Recognition of ribosomal protein bS6 by a nanobody

A tyrosine in a loop, beside a set of strands bearing both hydrophobic and charged side chains, marks the site considered here on the bacterial small ribosomal subunit protein bS6. The binder is a nanobody (VHH). Every structure and every effect on binding described below is computed, not measured.

Target sequence: MLTEYEMVTLFHPRLDEEGVEQVSQWLQDRIASLGGEDITVIPWGRRKLAYPIQKQLEATYIQIDFKLDGSRVAELTRAMRIHEDIMRQLVVRKQDL

Starting nanobody: QVQLQESGGGLVQAGGSLRLSCAASGNIRNLLIGGWYRQAPGKEREFVAGIFSADPDYADSVKGRFTISRDNAKNTVYLQMNSLKPEDTAVYYCAAELYKQIGFYWGQGTQVTVSS

Predicted starting complex, target first:
Amino acid sequence: MLTEYEMVTLFHPRLDEEGVEQVSQWLQDRIASLGGEDITVIPWGRRKLAYPIQKQLEATYIQIDFKLDGSRVAELTRAMRIHEDIMRQLVVRKQDL
Amino acid sequence: QVQLQESGGGLVQAGGSLRLSCAASGNIRNLLIGGWYRQAPGKEREFVAGIFSADPDYADSVKGRFTISRDNAKNTVYLQMNSLKPEDTAVYYCAAELYKQIGFYWGQGTQVTVSS
């Protein structure tokens, strides 16, 4: 059974527009590979951070909505943690919003 | 409207511990970022610790001594402060960025005083 999620990701500001698109596509492909469906990307743009992360004062914020089996979310976030251009992520169940 | 309220400050001897709490109230669903700043008299406000989802970040001066955590069910962010030093004396402010809400919210501060 698939659960609806919203995910906010913070991409490193060194990424230009093409880089953001490439990492965003990598994310979508990873979600799909885990059986994810109904994947939608909602860019928030470059924003100042409330505190430094990896010594950066800003990041590119991307929201990704998707459906995924809740048992696979940890696999997704684990893969994201080792990606050098993804600084942080927050995954929220839509029903909890 | 979102309101942040700090608690848990006080006077403690060097080497001691305190746990600060920052409770969010109002129409809040999920914290995007929770964090702590501090300001000593005559100094600028400085970052202490922050947490994005489950990922903490710390100022170098507090690494290994302070631990930030969050409890989503209670809409609360905690700062466990161990091995306190007189240099940690300051007013501690909670700060938050909320999911899909514009702005960064601040609490009114709680005093922490560490005596030698």

The tyrosine is target Tyr51, and it lies against the nanobody's Ile33, Phe47 and Asp57. Numbering runs sequentially along each chain and follows no antibody scheme. Each variant is made from, and compared with, the best design so far, called the parent.

1. F52G+D55G removes two side chains from the binder's CDR2 loop. Phe52 rests on target Leu10, Arg88, Gln89 and Leu90 and makes a backbone hydrogen bond to Tyr51, while Asp55 lies against target Arg88. The variant is far less likely to bind, by the model, and is dropped. No reliable arrangement of the complex emerges. Losing the phenyl ring probably empties a hydrophobic patch, and the glycines may also loosen the loop.

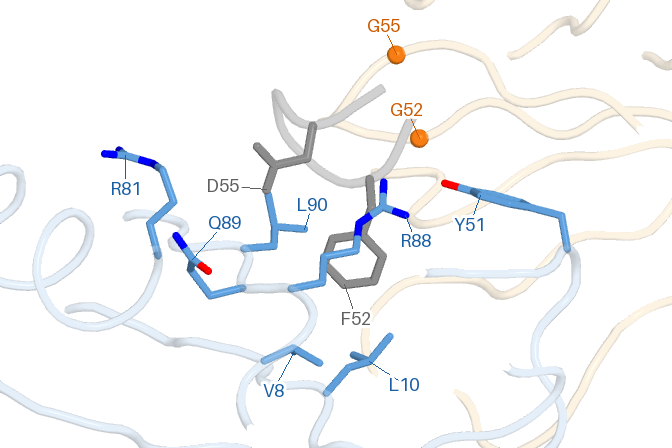
F52G+D55G near target Leu10, Tyr51, Arg88 and Leu90, with old side chains gray, new ones orange and target residues blue. Each close-up shows one of several predicted models, with close polar atoms joined by dashes; the description keeps to bonds found in a majority of the models.

2. E97Q neutralizes a CDR3 glutamate that only grazes target Tyr61. Predicted binding is essentially unchanged, and the parent stays. Gln97 hydrogen-bonds to that tyrosine and binder Asp55 gains a salt bridge to target Arg88, but binder Tyr99 leaves target Trp44. The gains and the loss may cancel.

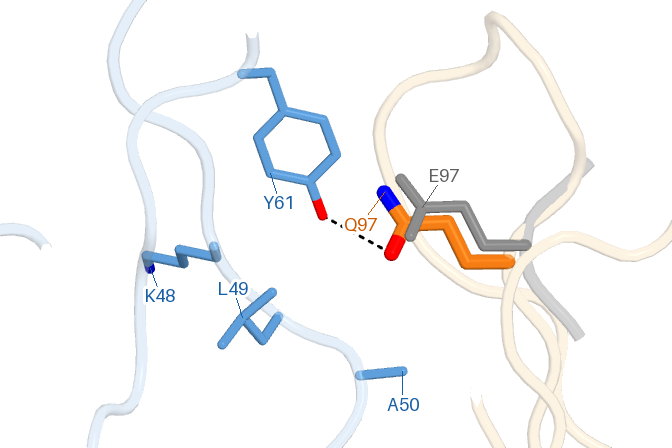
E97Q with target Lys48, Leu49, Ala50 and Tyr61.

3. I33E+L98I alters Ile33 of CDR1, which sits against target Ala50 and Tyr51, and Leu98 of CDR3, which has no persistent contact. The pair is predicted to weaken binding and is not kept. The model cannot place this binder with confidence. Burying a carboxylate against a largely nonpolar loop is a plausible cost, though L98I may contribute.

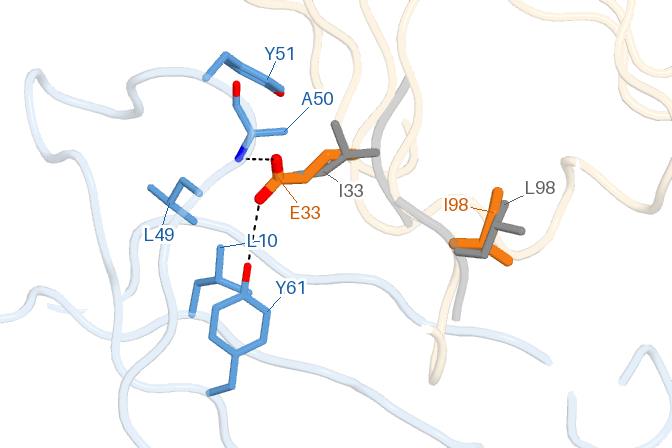
I33E+L98I with target Leu49, Ala50, Tyr51 and Tyr61.

4. L31M+E97R changes two marginal contacts, those of CDR1 Leu31 with target Leu90 and of binder Glu97 with target Tyr61. The result is a much poorer predicted binder, and the parent stands. With no dependable pose, contacts cannot explain it. One possibility is that the long, cationic arginine is unwelcome near target Arg47.

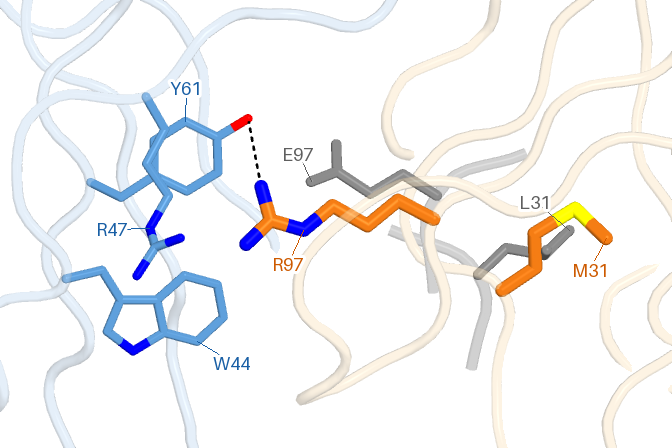
L31M+E97R with target Trp44, Arg47 and Tyr61.

5. I33M+I102E replaces Ile33, on target Ala50 and Tyr51, and CDR3 Ile102, which has no lasting partner. This variant is predicted to bind more tightly and becomes the parent. Met33 keeps the isoleucine's contacts, and Glu102 just reaches target Arg47. Binder Glu97 now hydrogen-bonds to target Tyr61, and binder Phe104 spreads onto target Lys48 and Leu49. Flexible methionine may fit the loop better, and glutamate may complement the arginine's charge, but their shares cannot be separated.

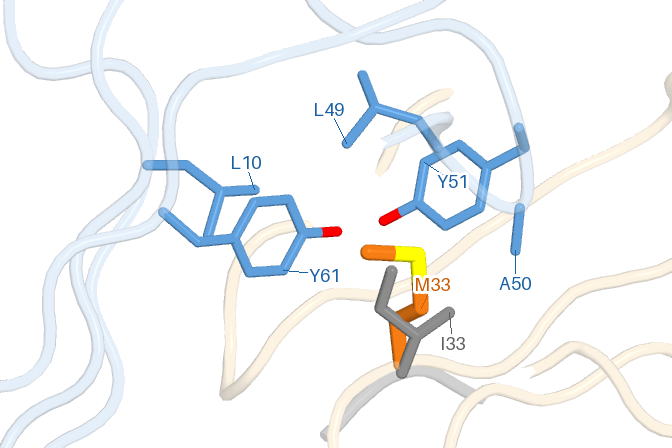
I33M with target Leu49, Ala50, Tyr51 and Tyr61.

6. Y99A+K100R changes neighbors in CDR3. Tyr99 hydrogen-bonds to target Glu6 and contacts Val8, Trp44 and Leu97; Lys100 forms a salt bridge with the same glutamate and lies along the tryptophan. The combination is computed to be unfavorable and is discarded. Arg100 preserves the salt bridge but not the tryptophan contact, and Ala99 merely brushes target Trp44. Charge pairing apparently cannot make up for the lost packing and hydrogen bond.

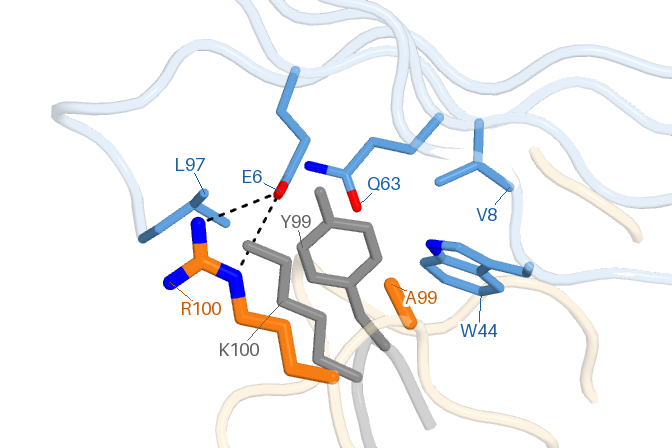
Y99A+K100R with target Glu6, Val8, Trp44 and Leu97.

7. F52N puts a small amide in place of the ring that covers target Leu10, Arg88, Gln89 and Leu90. The variant is predicted to bind more weakly, so Phe52 stays. Asn52 touches only target Arg88, and binder Ser53, Asp55 and Glu97 also lose interactions. New ones appear, including a salt bridge from binder Arg29 to target Asp96, without compensating. Because this change stands alone, it is good evidence that the patch prefers a large hydrophobic group.

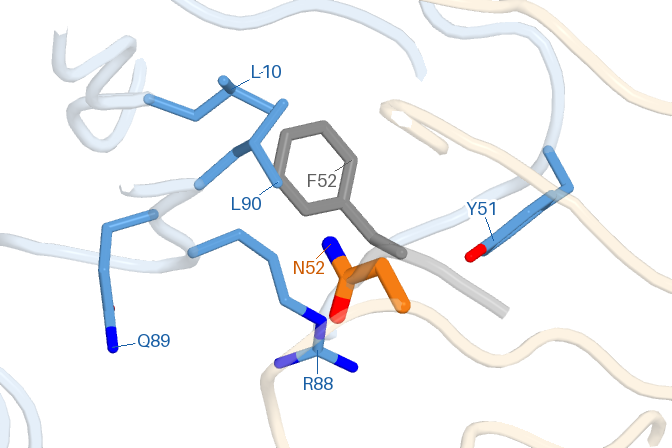
F52N with target Leu10, Arg88, Gln89 and Leu90.

8. I51W+E97Q enlarges CDR2 Ile51, whose backbone hydrogen-bonds to target Tyr51, and neutralizes Glu97, now bonded to and resting against target Tyr61. By the model, this variant is less likely to bind, and it is set aside. Trp51 keeps the backbone bond, but Gln97 has no stable contact and binder Tyr99 leaves target Trp44. Since E97Q alone is neutral in variant 2, the bulky tryptophan is the likelier cause, although the parents differ.

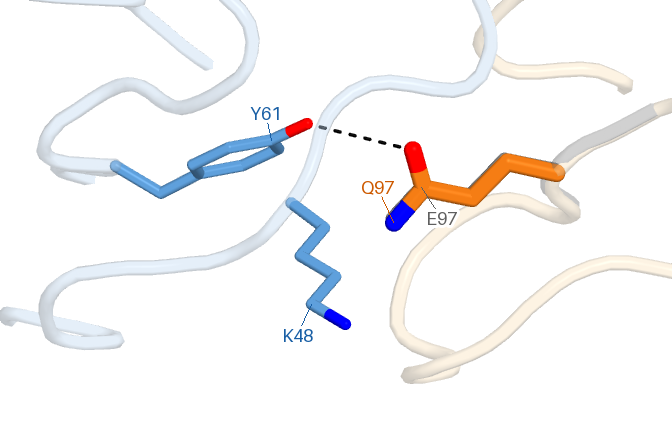
E97Q with target Lys48 and Tyr61.

9. L98A trims a CDR3 leucine that makes no regular contact with the target. The change is predicted to strengthen binding and is carried forward. Ala98 makes no regular contact either, while binder Ser53 loses target Leu90 and binder Tyr99 loses target Trp44. The contacts do not explain the gain; an effect on the shape of CDR3 is possible.

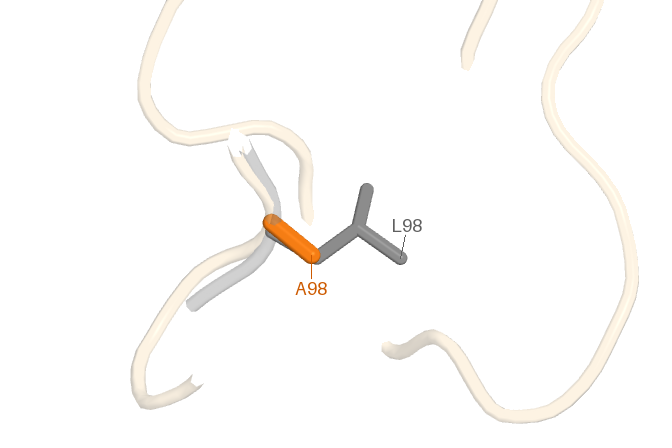
L98A, with no target residue close enough to be drawn.

10. G34I+I51S changes two binder residues beside target Tyr51: Gly34 of CDR1, which skims it, and Ile51, which bonds to it through the backbone. The pair is computed to be strongly unfavorable and is dropped. Ile34 finds no consistent partner, and Ser51 loses the hydrogen bond. Binder Tyr37 comes off target Tyr51, and binder Glu97 trades target Tyr61 for Arg47. A branched side chain where there was none may displace the surface around Tyr51, though the serine could share the blame.

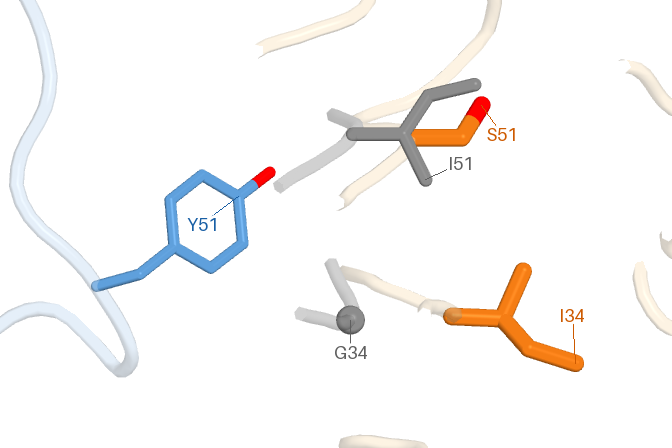
G34I+I51S with target Tyr51.

11. G34A+Y99W adds a methyl group to Gly34, at the edge of target Tyr51, and enlarges Tyr99, which bonds to target Glu6 and contacts Val8, Leu90 and Leu97. This is a poorer predicted binder, and the parent is retained. Ala34 remains peripheral. Trp99 keeps the hydrogen bond and extends to target Met7 and Val92, but binder Lys100 loses target Trp44. The larger ring may disturb its neighbor, so wider contact need not mean a better fit.

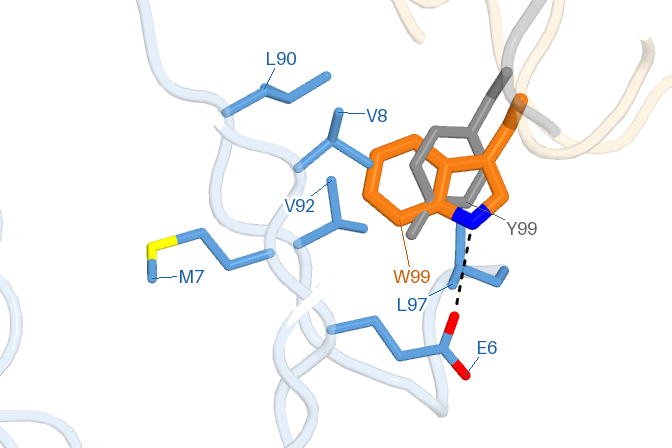
Y99W with target Glu6, Met7, Val8, Leu90, Val92 and Leu97.

12. E97Q+F104N places amides at two CDR3 positions. Glu97 is bonded to target Tyr61, and Phe104 lies across target Lys48, Leu49 and Ala50. The variant is more likely to bind, by the model, and becomes the parent. Gln97 keeps Tyr61 and adds a hydrogen bond to the backbone of target Lys48. Asn104 bonds to the backbone of target Leu49 while still touching Ala50, and binder Met33 also reaches Leu49. Amides can donate hydrogen bonds to backbone carbonyls, as carboxylate and phenyl groups cannot, which may explain the pair's advantage.

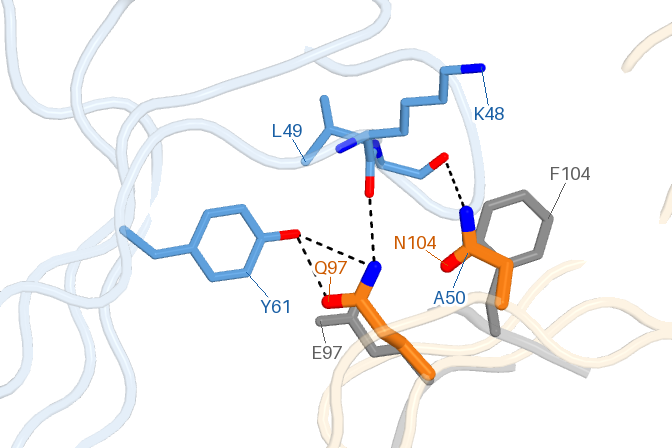
E97Q+F104N with target Lys48, Leu49, Ala50 and Tyr61.

13. Q97H+Y99M replaces Gln97, bonded to target Lys48 and Tyr61, and Tyr99, bonded to target Glu6 amid Val8, Leu90 and Leu97. Binding is predicted to be far weaker, and neither change is kept. His97 still leans on target Tyr61 and Met99 on target Leu97, but the hydrogen bonds at both positions are gone. Their loss, along with reduced packing, is the likely cause.

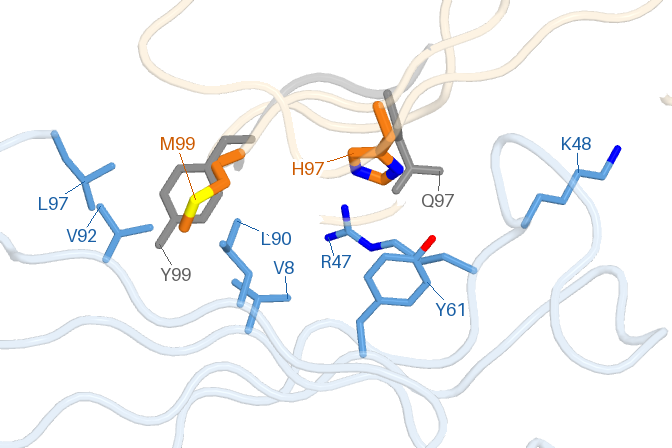
Q97H+Y99M with target Val8, Lys48, Tyr61 and Leu97.

14. M33V+D57P shortens Met33, which spans target Leu49, Ala50 and Tyr51, and replaces CDR2 Asp57, which touches target Tyr51 and forms a salt bridge with Arg88. The model finds this variant much less likely to bind, so the parent remains. It yields no trustworthy pose. Proline cannot form the salt bridge and may strain the backbone, while valine may fall short of the target loop.

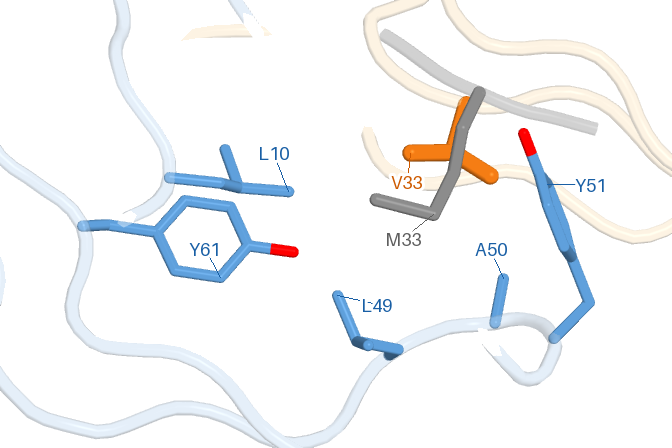
M33V with target Leu49, Ala50 and Tyr51.

15. N30F+G34A changes two lightly engaged CDR1 residues, Asn30 near target Leu97 and Gly34 near target Tyr51. The variant is a better predicted binder and takes over as parent. Phe30 settles on target Leu90, while Ala34 still only skims Tyr51. Binder Arg29 gains target Leu97, and binder Asn104 adds a bond to the backbone of target Lys48. Hydrophobic burial by Phe30 is the more evident explanation, though neither change is tested alone.

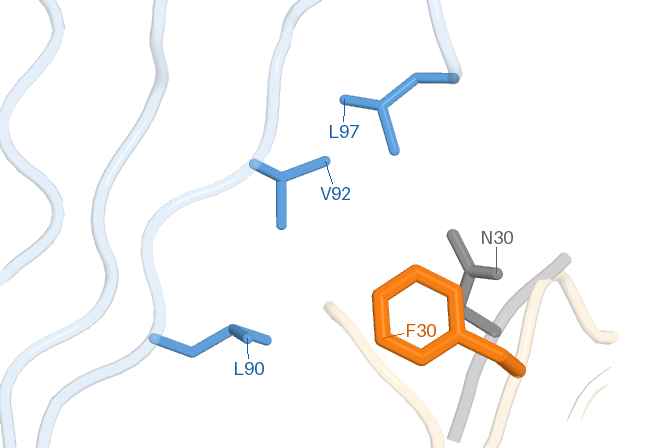
N30F with target Leu90, Val92 and Leu97.

16. L32A+N104L trims CDR1 Leu32, in slight contact with target Tyr61 and Leu90, and replaces Asn104, bonded to the target backbone at Lys48 and Leu49. The changes are predicted to weaken binding greatly and are discarded. Leu104 touches target Leu49 and Ala50 without those bonds, Ala32 grazes only Leu90, and binder Ile51 loses its backbone bond to target Tyr51. The missing amide probably matters, and Leu32 may also support the binder's loops.

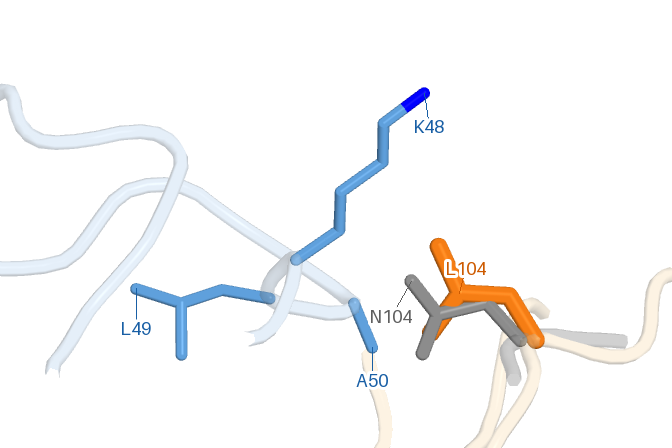
N104L with target Lys48, Leu49 and Ala50.

The best design is variant 15, which differs from the start by N30F+I33M+G34A+E97Q+L98A+I102E+F104N. It is a far better predicted binder than the starting nanobody, and its interface is modelled with confidence.

Final nanobody: QVQLQESGGGLVQAGGSLRLSCAASGNIRFLLMAGWYRQAPGKEREFVAGIFSADPDYADSVKGRFTISRDNAKNTVYLQMNSLKPEDTAVYYCAAQAYKQEGNYWGQGTQVTVSS

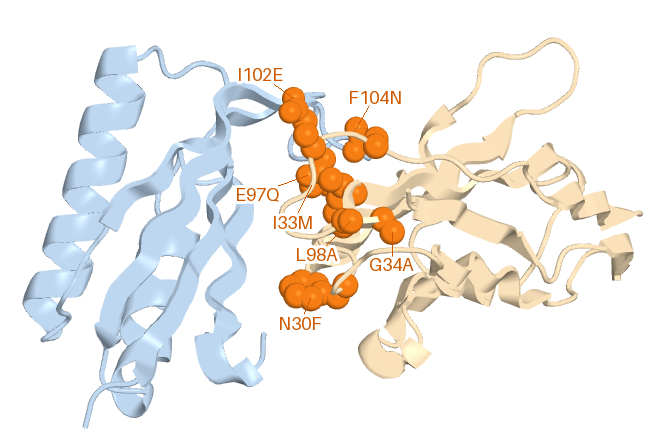
The final complex, with the target pale blue, the binder pale orange and side chains that differ from the start as orange spheres.

The predictions favor a binder that holds both the target's Tyr51 loop and the adjacent strands. Around the loop they favor a flexible nonpolar side chain at binder position 33, alongside framework Tyr37 and Phe47, which are never varied, and backbone hydrogen bonds from positions 51 and 52. Amides at binder positions 97 and 104 together suit the target backbone at Lys48 and Leu49. On the strands, the favored binder residues are Phe52 and Phe30 over the leucines and Tyr99, which combines packing with a hydrogen bond. Binder Asp57, Lys100 and Glu102 supply opposite charges to target Arg88, Glu6 and Arg47, respectively, and alanine is preferred to leucine at binder position 98.

The predictions most clearly disfavor losing the ring at binder position 52. On the weaker evidence of paired changes, they also advise against a charge at 33, bulk at 34, tryptophan or serine at 51, proline at 57, arginine or histidine at 97, leucine at 104, and exchanging Tyr99 for alanine, methionine or tryptophan.